A binder for this site on AseR, a bacterial HTH-type transcriptional repressor, has to fit a helical surface where leucine and phenylalanine side chains lie among serines and charged residues of both signs. The problem is to cover the nonpolar groups while accommodating their polar neighbours.

Target sequence: MKELSSIFKALSDETRLRIVKLLENGELCVCHIVAAVDMSQSRISFHLKILKDAGLVKDRREGRWMRYRLNESDLFKRLLFLSIAERVKNEEMAGDRERLEAFIASRPQEFAGLAAACCSRVRRKTVPGFMFQVSTVRLK

Starting minibinder, 66 residues: MEELKKLAKELLDEEGYTEIAKILAEVAKEVKDPRAKRFFRAFLKFLEKAEKEYKREQRKKKKKKN

Predicted complex (target, then binder):
């Protein structure tokens, strides 16, 4: 039960609820989360660390990238994430979704500054499951 | 919705509604963010409904066995 208290405290913040909702459709690089939530990378990393320490997200290093996904390892977390997905309405996330879509649709050159640390591995040589993941975000 | 109800019943069988509600009540006292408060209240109400249905199902099983 101490773990549950930790989980609820980690979700006691609007930004962290937004991050969890953004991850409902799959894994994102930190650059995607930064663009969607429209906060500094250091602030987003702080929130991601809180979520990770509570066991709510997992990170994965893929080359130089940090990718984040929901930790659906147990029944409680699965229930919690589905409840958040249902109760945080898509209308409440409209700004976040618009910024994410614009970030994805923007020119690769502009992404190279911020996104390159996260997305340079998704290259022209590797036709992108990643790009399909990003395109899936457009489906509402 | 069906999947959410199923998971809720499985969770309540493992963890117990009273313990989850106690923890949520304590956390809710400290929560200042209105969106988080709204979510926690709705989540607890959802679990309460699931607990009532779970208990009704248990009484039904007892009555059938008798």
């Amino acid at each position: 039960m101490k773990e549950l208290s930790s989980i609820f405290k980690a979700l006691s913040d609007e930004t962290r609820l937004r991050i969890v909702k953004l991850l409902e459709n799959g894994e994102l690089c930190v650059c995607h989360i930064v663009a969607a939530v429209d906060m500094s990378q250091s602030r987003i990393s702080f929130h991601l660390k809180i979520l990770k320490d509570a066991g709510l997200v997992k990170d994965r290093r893929e080359g130089r990238w940090m990718r984040y996904r929901l930790n659906e390892s147990d029944l409680f977390k699965r229930l919690l994430f589905l409840s958040i997905a249902e109760r945080v309405k898509n209308e409440e996330m409209a700004g976040d979704r618009e910024r994410l879509e614009a970030f994805i649709a923007s020119r690769p050159q502009e992404f190279a500054g911020l996104a390159a640390a996260c997305c340079s591995r998704v290259r022209r040589k590797t036709v992108p499951g990643f790009m399909f993941q990003v395109s899936t975000v457009r489906l509402k | 919705m069906e999947e959410l109800k199923k998971l809720a019943k499985e969770l309540l069988d493992e963890e117990g509604y009273t313990e989850i509600a106690k923890i949520l009540a304590e956390v809710a006292k400290e929560v200042k963010d209105p969106r988080a408060k709204r979510f926690f209240r709705a989540f607890l109400k959802f679990l309460e409904k699931a607990e009532k249905e779970y208990k009704r199902e248990q009484r039904k099983k007892k009555k059938k066995k008798n």

All structures here are predicted, and outcomes are computed from their interfaces rather than measured. Each trial modifies the incumbent, the best design so far.

Trial 1 changes glutamate 14 to aspartate, glutamate 15 to tyrosine and phenylalanine 39 to arginine, and predicted binding is far worse than the starting design's. The two glutamates only graze the target, whereas Phe39, in helix 3, rests against target Leu80, Ser83, Ile84 and Arg87. A charge there is a plausible cause, but the variant cannot be placed reliably and the substitutions are not separated.

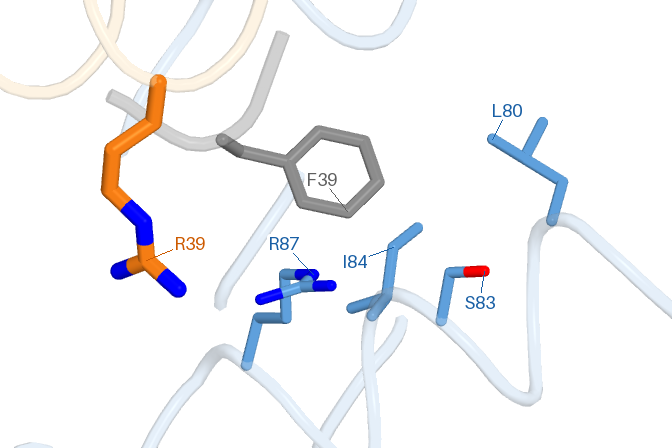
Phenylalanine 39 to arginine, overlaid on the earlier pose, with the old side chain gray, the new one orange and target Leu80, Ser83, Ile84 and Arg87 blue. Here and below, any dashes link polar atoms that lie close in one sampled model; the text counts only contacts that most of the models share.

In trial 2, the leucine 24 to alanine variant has a tighter modelled grip and becomes the incumbent. Both side chains meet target Phe8 from helix 2. Binder Glu3 now reaches target Leu82 and binder Ile20 reaches target Leu4, while binder Phe43 leaves target Phe76 and Leu79. The smaller residue may let the helices settle differently.

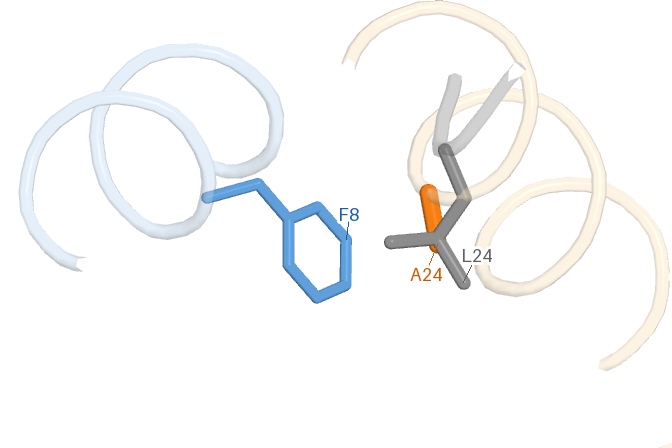
Leucine 24 to alanine, beside target Phe8.

Trial 3 changes methionine 1 to asparagine, glutamate 10 to arginine and isoleucine 23 to alanine, which greatly helps predicted binding, and all three are kept. Position 1 stays peripheral, and position 10 holds target Leu75, though now near the like charge of target Arg78. Where Ile23 spans target Met1, Leu4, Ser5 and Phe8, alanine touches only Leu4 and Phe8. Less bulk on helix 2 may again help, but this trial cannot apportion credit.

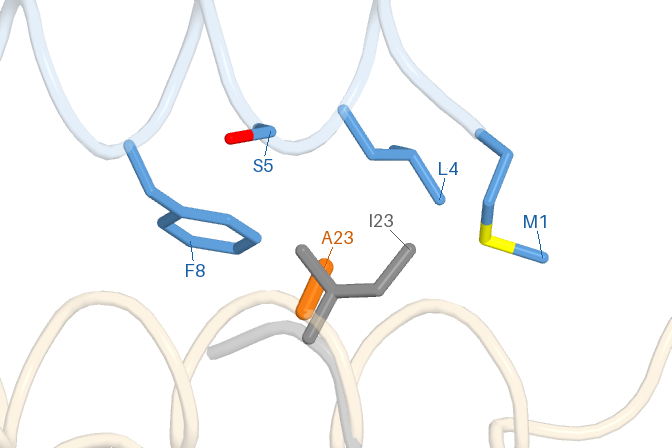
Isoleucine 23 to alanine, with target Met1, Leu4, Ser5 and Phe8.

Trial 4 concerns asparagine 1 to lysine, glutamate 3 to leucine and phenylalanine 43 to methionine: computed binding worsens sharply. In the incumbent, binder Glu3 lies against target Leu82, and binder Phe43 against target Phe8, Leu80 and Ser83. Losing a ring that bridges two target helices could be costly, though no dependable pose emerges and the other substitutions may contribute.

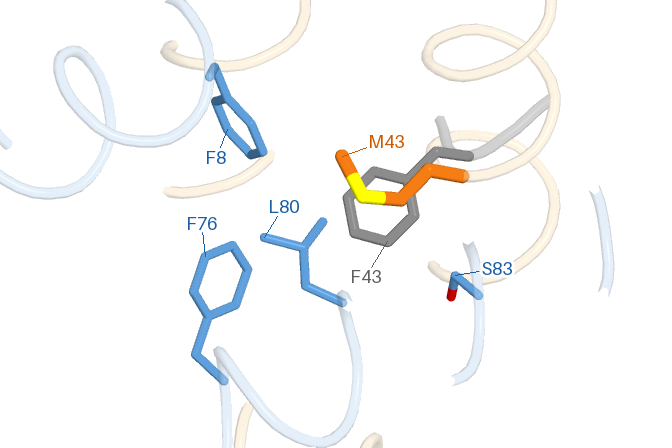
Phenylalanine 43 to methionine, with target Phe8, Phe76, Leu80 and Ser83.

With glutamate 14 to arginine in trial 5, the predicted interaction is reinforced, giving a new incumbent. This helix 1 position goes from brushing target Leu75 to lying against it, although binder Ile20 loses target Phe8. Arginine's longer hydrocarbon stem probably covers the leucine while leaving its charge in water.

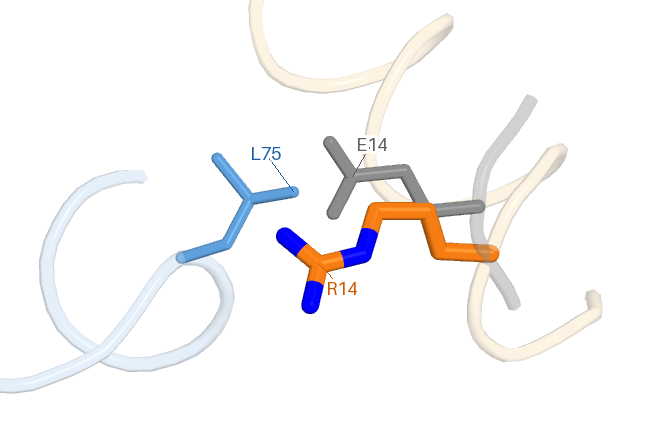
Glutamate 14 to arginine, beside target Leu75.

After phenylalanine 39 to asparagine in trial 6, expected binding is far worse than the incumbent's. The ring sits among target Leu17, Leu80, Ser83, Ile84 and Arg87, and without it the binder has no trustworthy placement. A short polar amide presumably cannot fill this largely nonpolar pocket.

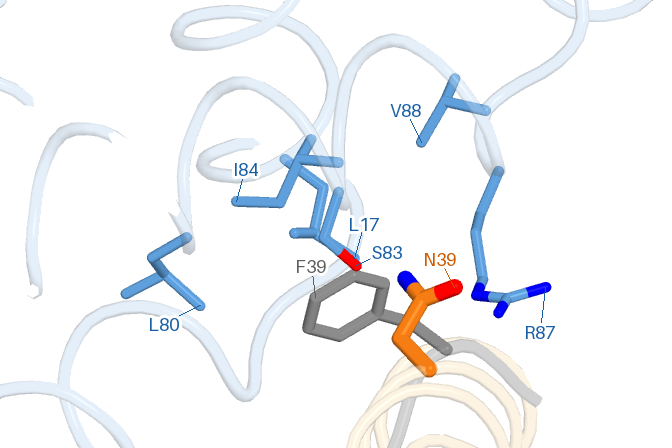
Phenylalanine 39 to asparagine, with target Leu17, Leu80, Ser83, Ile84, Arg87 and Val88.

Trial 7's lysine 22 to leucine variant is predicted to grip about as tightly as before, so the incumbent stands. Neither side chain at this helix 2 position makes lasting contact with the target, so the added hydrophobicity apparently has nothing to cover.

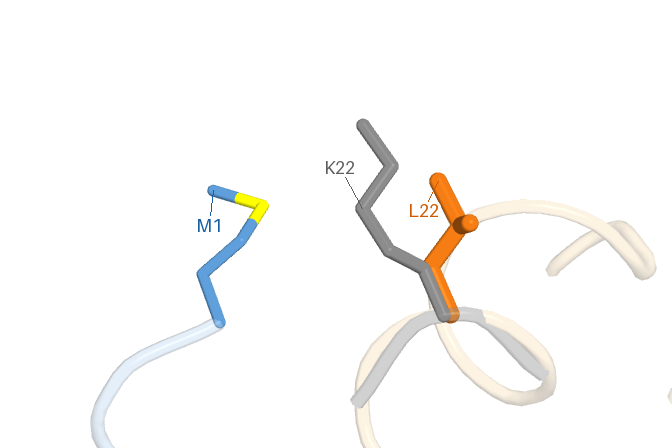
Lysine 22 to leucine, shown with target Met1.

In trial 8, alanine 42 to valine is roughly neutral for modelled binding and is not kept. Either residue leans on target Arg87 from helix 3, and binder Ile20 regains target Phe8 without evident benefit.

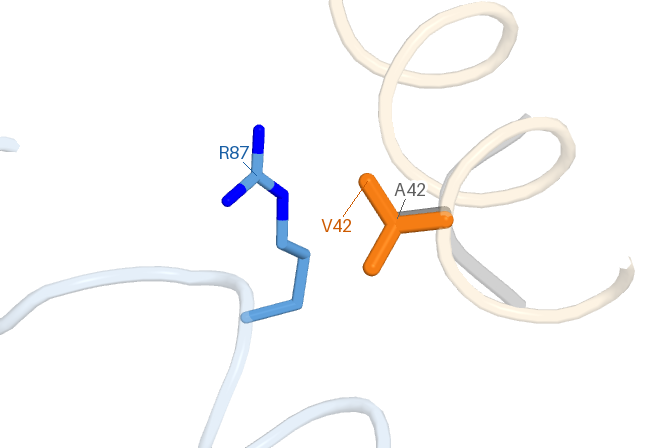
Alanine 42 to valine, beside target Arg87.

Trial 9 concerns leucine 47 to aspartate: predicted binding worsens greatly. Leu47 only skims target Leu79, and the variant's pose is uncertain, so contacts do not explain the loss. A carboxylate here might disturb helix 3 or the binder's own core.

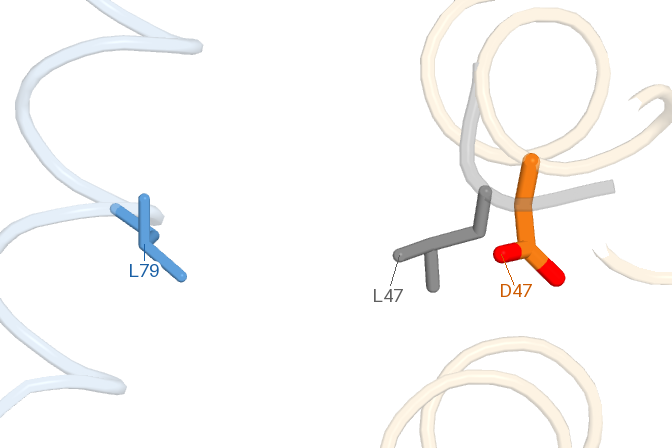
Leucine 47 to aspartate, shown with target Leu79.

With isoleucine 20 to valine, aspartate 33 to lysine and alanine 36 to leucine in trial 10, the computed interaction is severely undermined. In the incumbent, Ile20 touches target Leu4 and Phe76, Ala36 sits against target Ser12, and loop residue Asp33 hydrogen-bonds to the backbone of target Glu14 despite their like charges. The variant yields no reliable complex. Lost packing, crowding and a broken hydrogen bond are all possible causes.

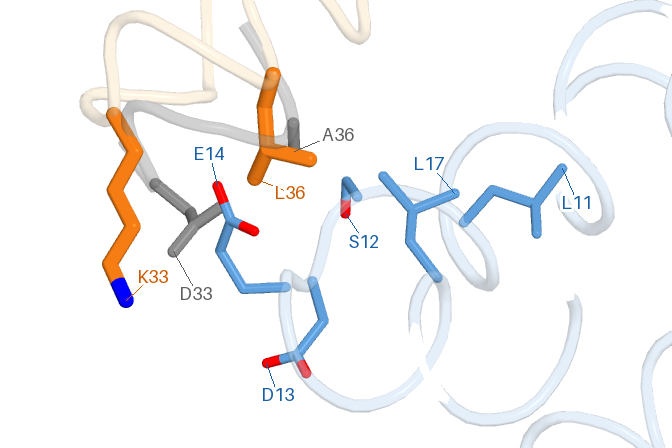
Alanine 36 to leucine and aspartate 33 to lysine, with target Leu11, Ser12, Asp13, Glu14 and Leu17.

After leucine 4 to methionine and phenylalanine 40 to leucine in trial 11, predicted binding is better than the incumbent's, and both carry forward. Binder Met4 keeps target Leu79, Leu82 and Ser83 and extends to Glu86, while binder Leu40 still meets target Phe8. Binder Ala8 and Ile20 gain target Leu79 and Phe8 respectively, though binder Arg35 loses a salt bridge to target Glu14. Either substitution could be improving the nonpolar fit.

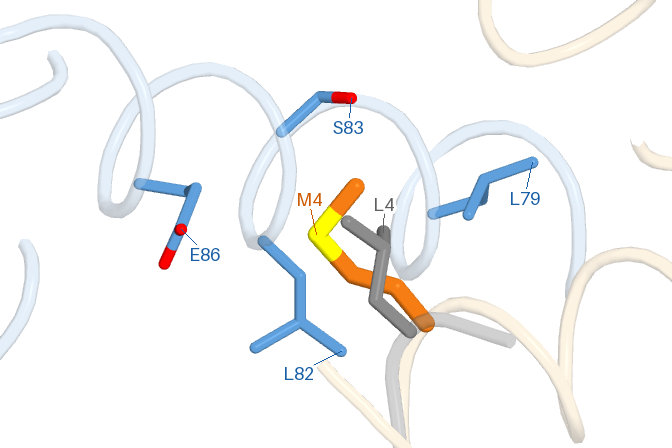
Leucine 4 to methionine, with target Leu79, Leu82, Ser83 and Glu86.

In trial 12, the leucine 7 to histidine variant's modelled grip is far looser. Leu7 lies across target Arg78 and Leu79. Histidine meets Leu79 and Leu82 instead, and its helix 1 neighbour Met4 loses target Leu79. The polar ring seems a poor match for this leucine-rich patch.

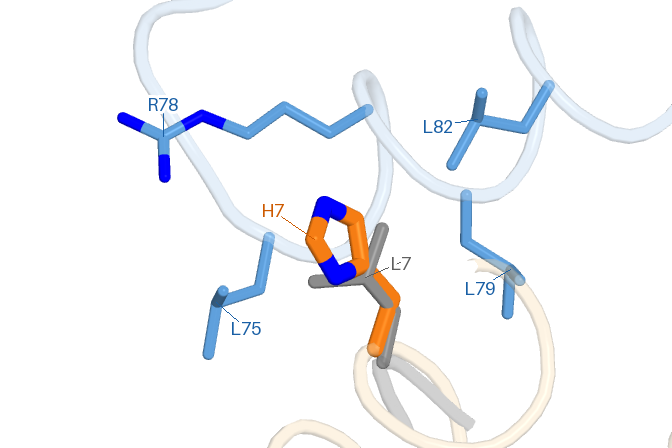
Leucine 7 to histidine, with target Leu75, Arg78, Leu79 and Leu82.

Trial 13's substitution, arginine 35 to proline, is about neutral for predicted binding, and the incumbent stays. Proline retains contact with target Glu14 but gives up a salt bridge to target Glu92 and a hydrogen bond to the backbone of target Arg87. Competition from water may make those links worth little, and proline is often tolerated near the start of a helix.

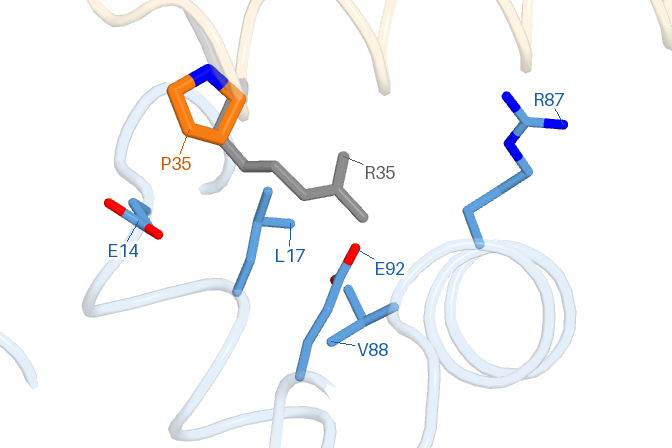
Arginine 35 to proline, with target Glu14, Leu17, Arg87, Val88 and Glu92.

Trial 14 concerns leucine 11 to tyrosine, isoleucine 20 to valine and leucine 40 to methionine: expected binding worsens greatly. Tyr11 keeps target Leu75 and Phe76 and adds Leu79, which binder Met4 loses. Val20 no longer reaches target Leu4, and Met40 stays on target Phe8. Tyrosine's bulk or valine's shorter reach may be responsible, but neither is isolated.

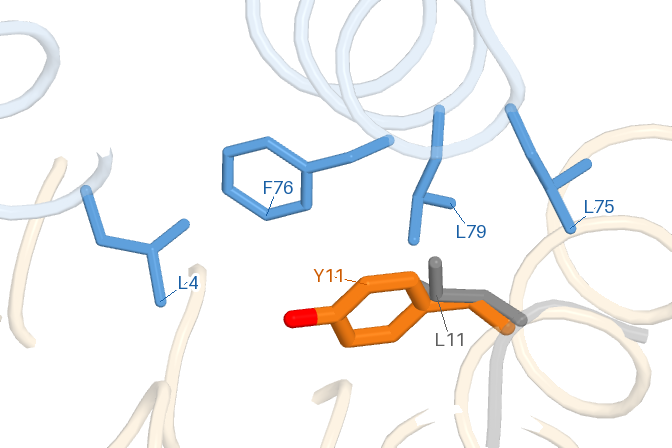
Leucine 11 to tyrosine, with target Leu4, Leu75, Phe76 and Leu79.

With alanine 23 to isoleucine in trial 15, the predicted interaction is strongly undermined. Isoleucine recovers target Met1 and Ser5, but binder Leu11 loses target Leu75 and binder Ile20 loses target Phe8. This reversal isolates one substitution from trial 3 and suggests that bulk here props the surfaces apart.

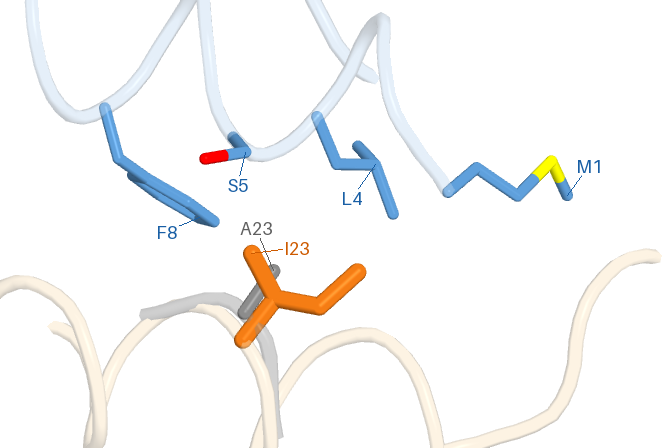
Alanine 23 to isoleucine, with target Met1, Leu4, Ser5 and Phe8.

After isoleucine 20 to lysine in trial 16, computed binding is far worse than the incumbent's. Lysine still touches target Leu4 and Phe76 but loses Phe8, and probably pays to bring its charge among these nonpolar side chains.

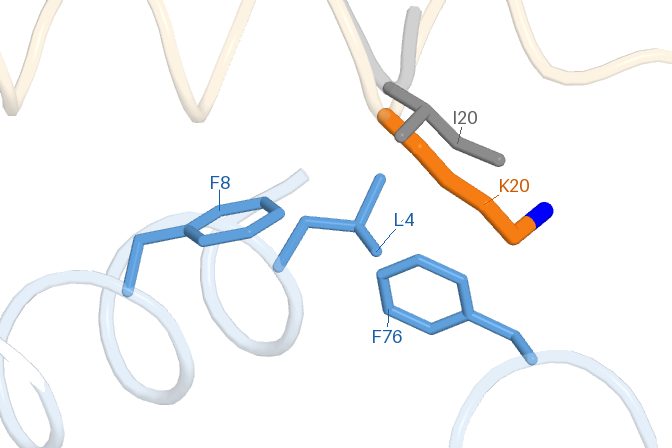
Isoleucine 20 to lysine, with target Leu4, Phe8 and Phe76.

The best design is the incumbent from trial 11, predicted to bind far better than the start and modelled with a confident interface. Its substituted residues are Asn1, Met4, Arg10, Arg14, Ala23, Ala24 and Leu40.

Final sequence: NEEMKKLAKRLLDREGYTEIAKAAAEVAKEVKDPRAKRFLRAFLKFLEKAEKEYKREQRKKKKKKN

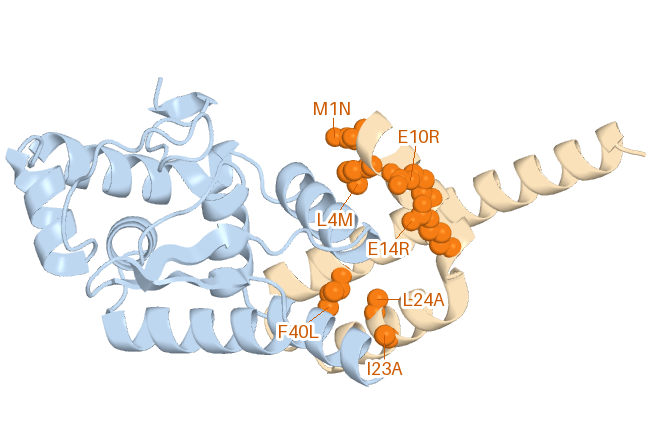
The final complex, with the target pale blue, the binder pale orange and side chains that differ from the start as orange spheres.

The predictions favor a closely fitted nonpolar face. On binder helix 1, that means leucine at 7 against target Leu79, alongside Met4 and Leu11, and a long side chain such as arginine at 14 over target Leu75. On helix 2, they favor isoleucine at 20 among target Leu4, Phe8 and Phe76, with small alanines at 23 and 24. On helix 3, they favor phenylalanine at 39 beside target Ile84, and probably at 43, although that position changes only alongside others.

Binder positions 22, 35 and 42 tolerate the substitutions tried without predicted gain. The models disfavor polar or charged replacements at 7, 20, 39 and 47, and bulk at 23, even when the larger residue touches more of the target.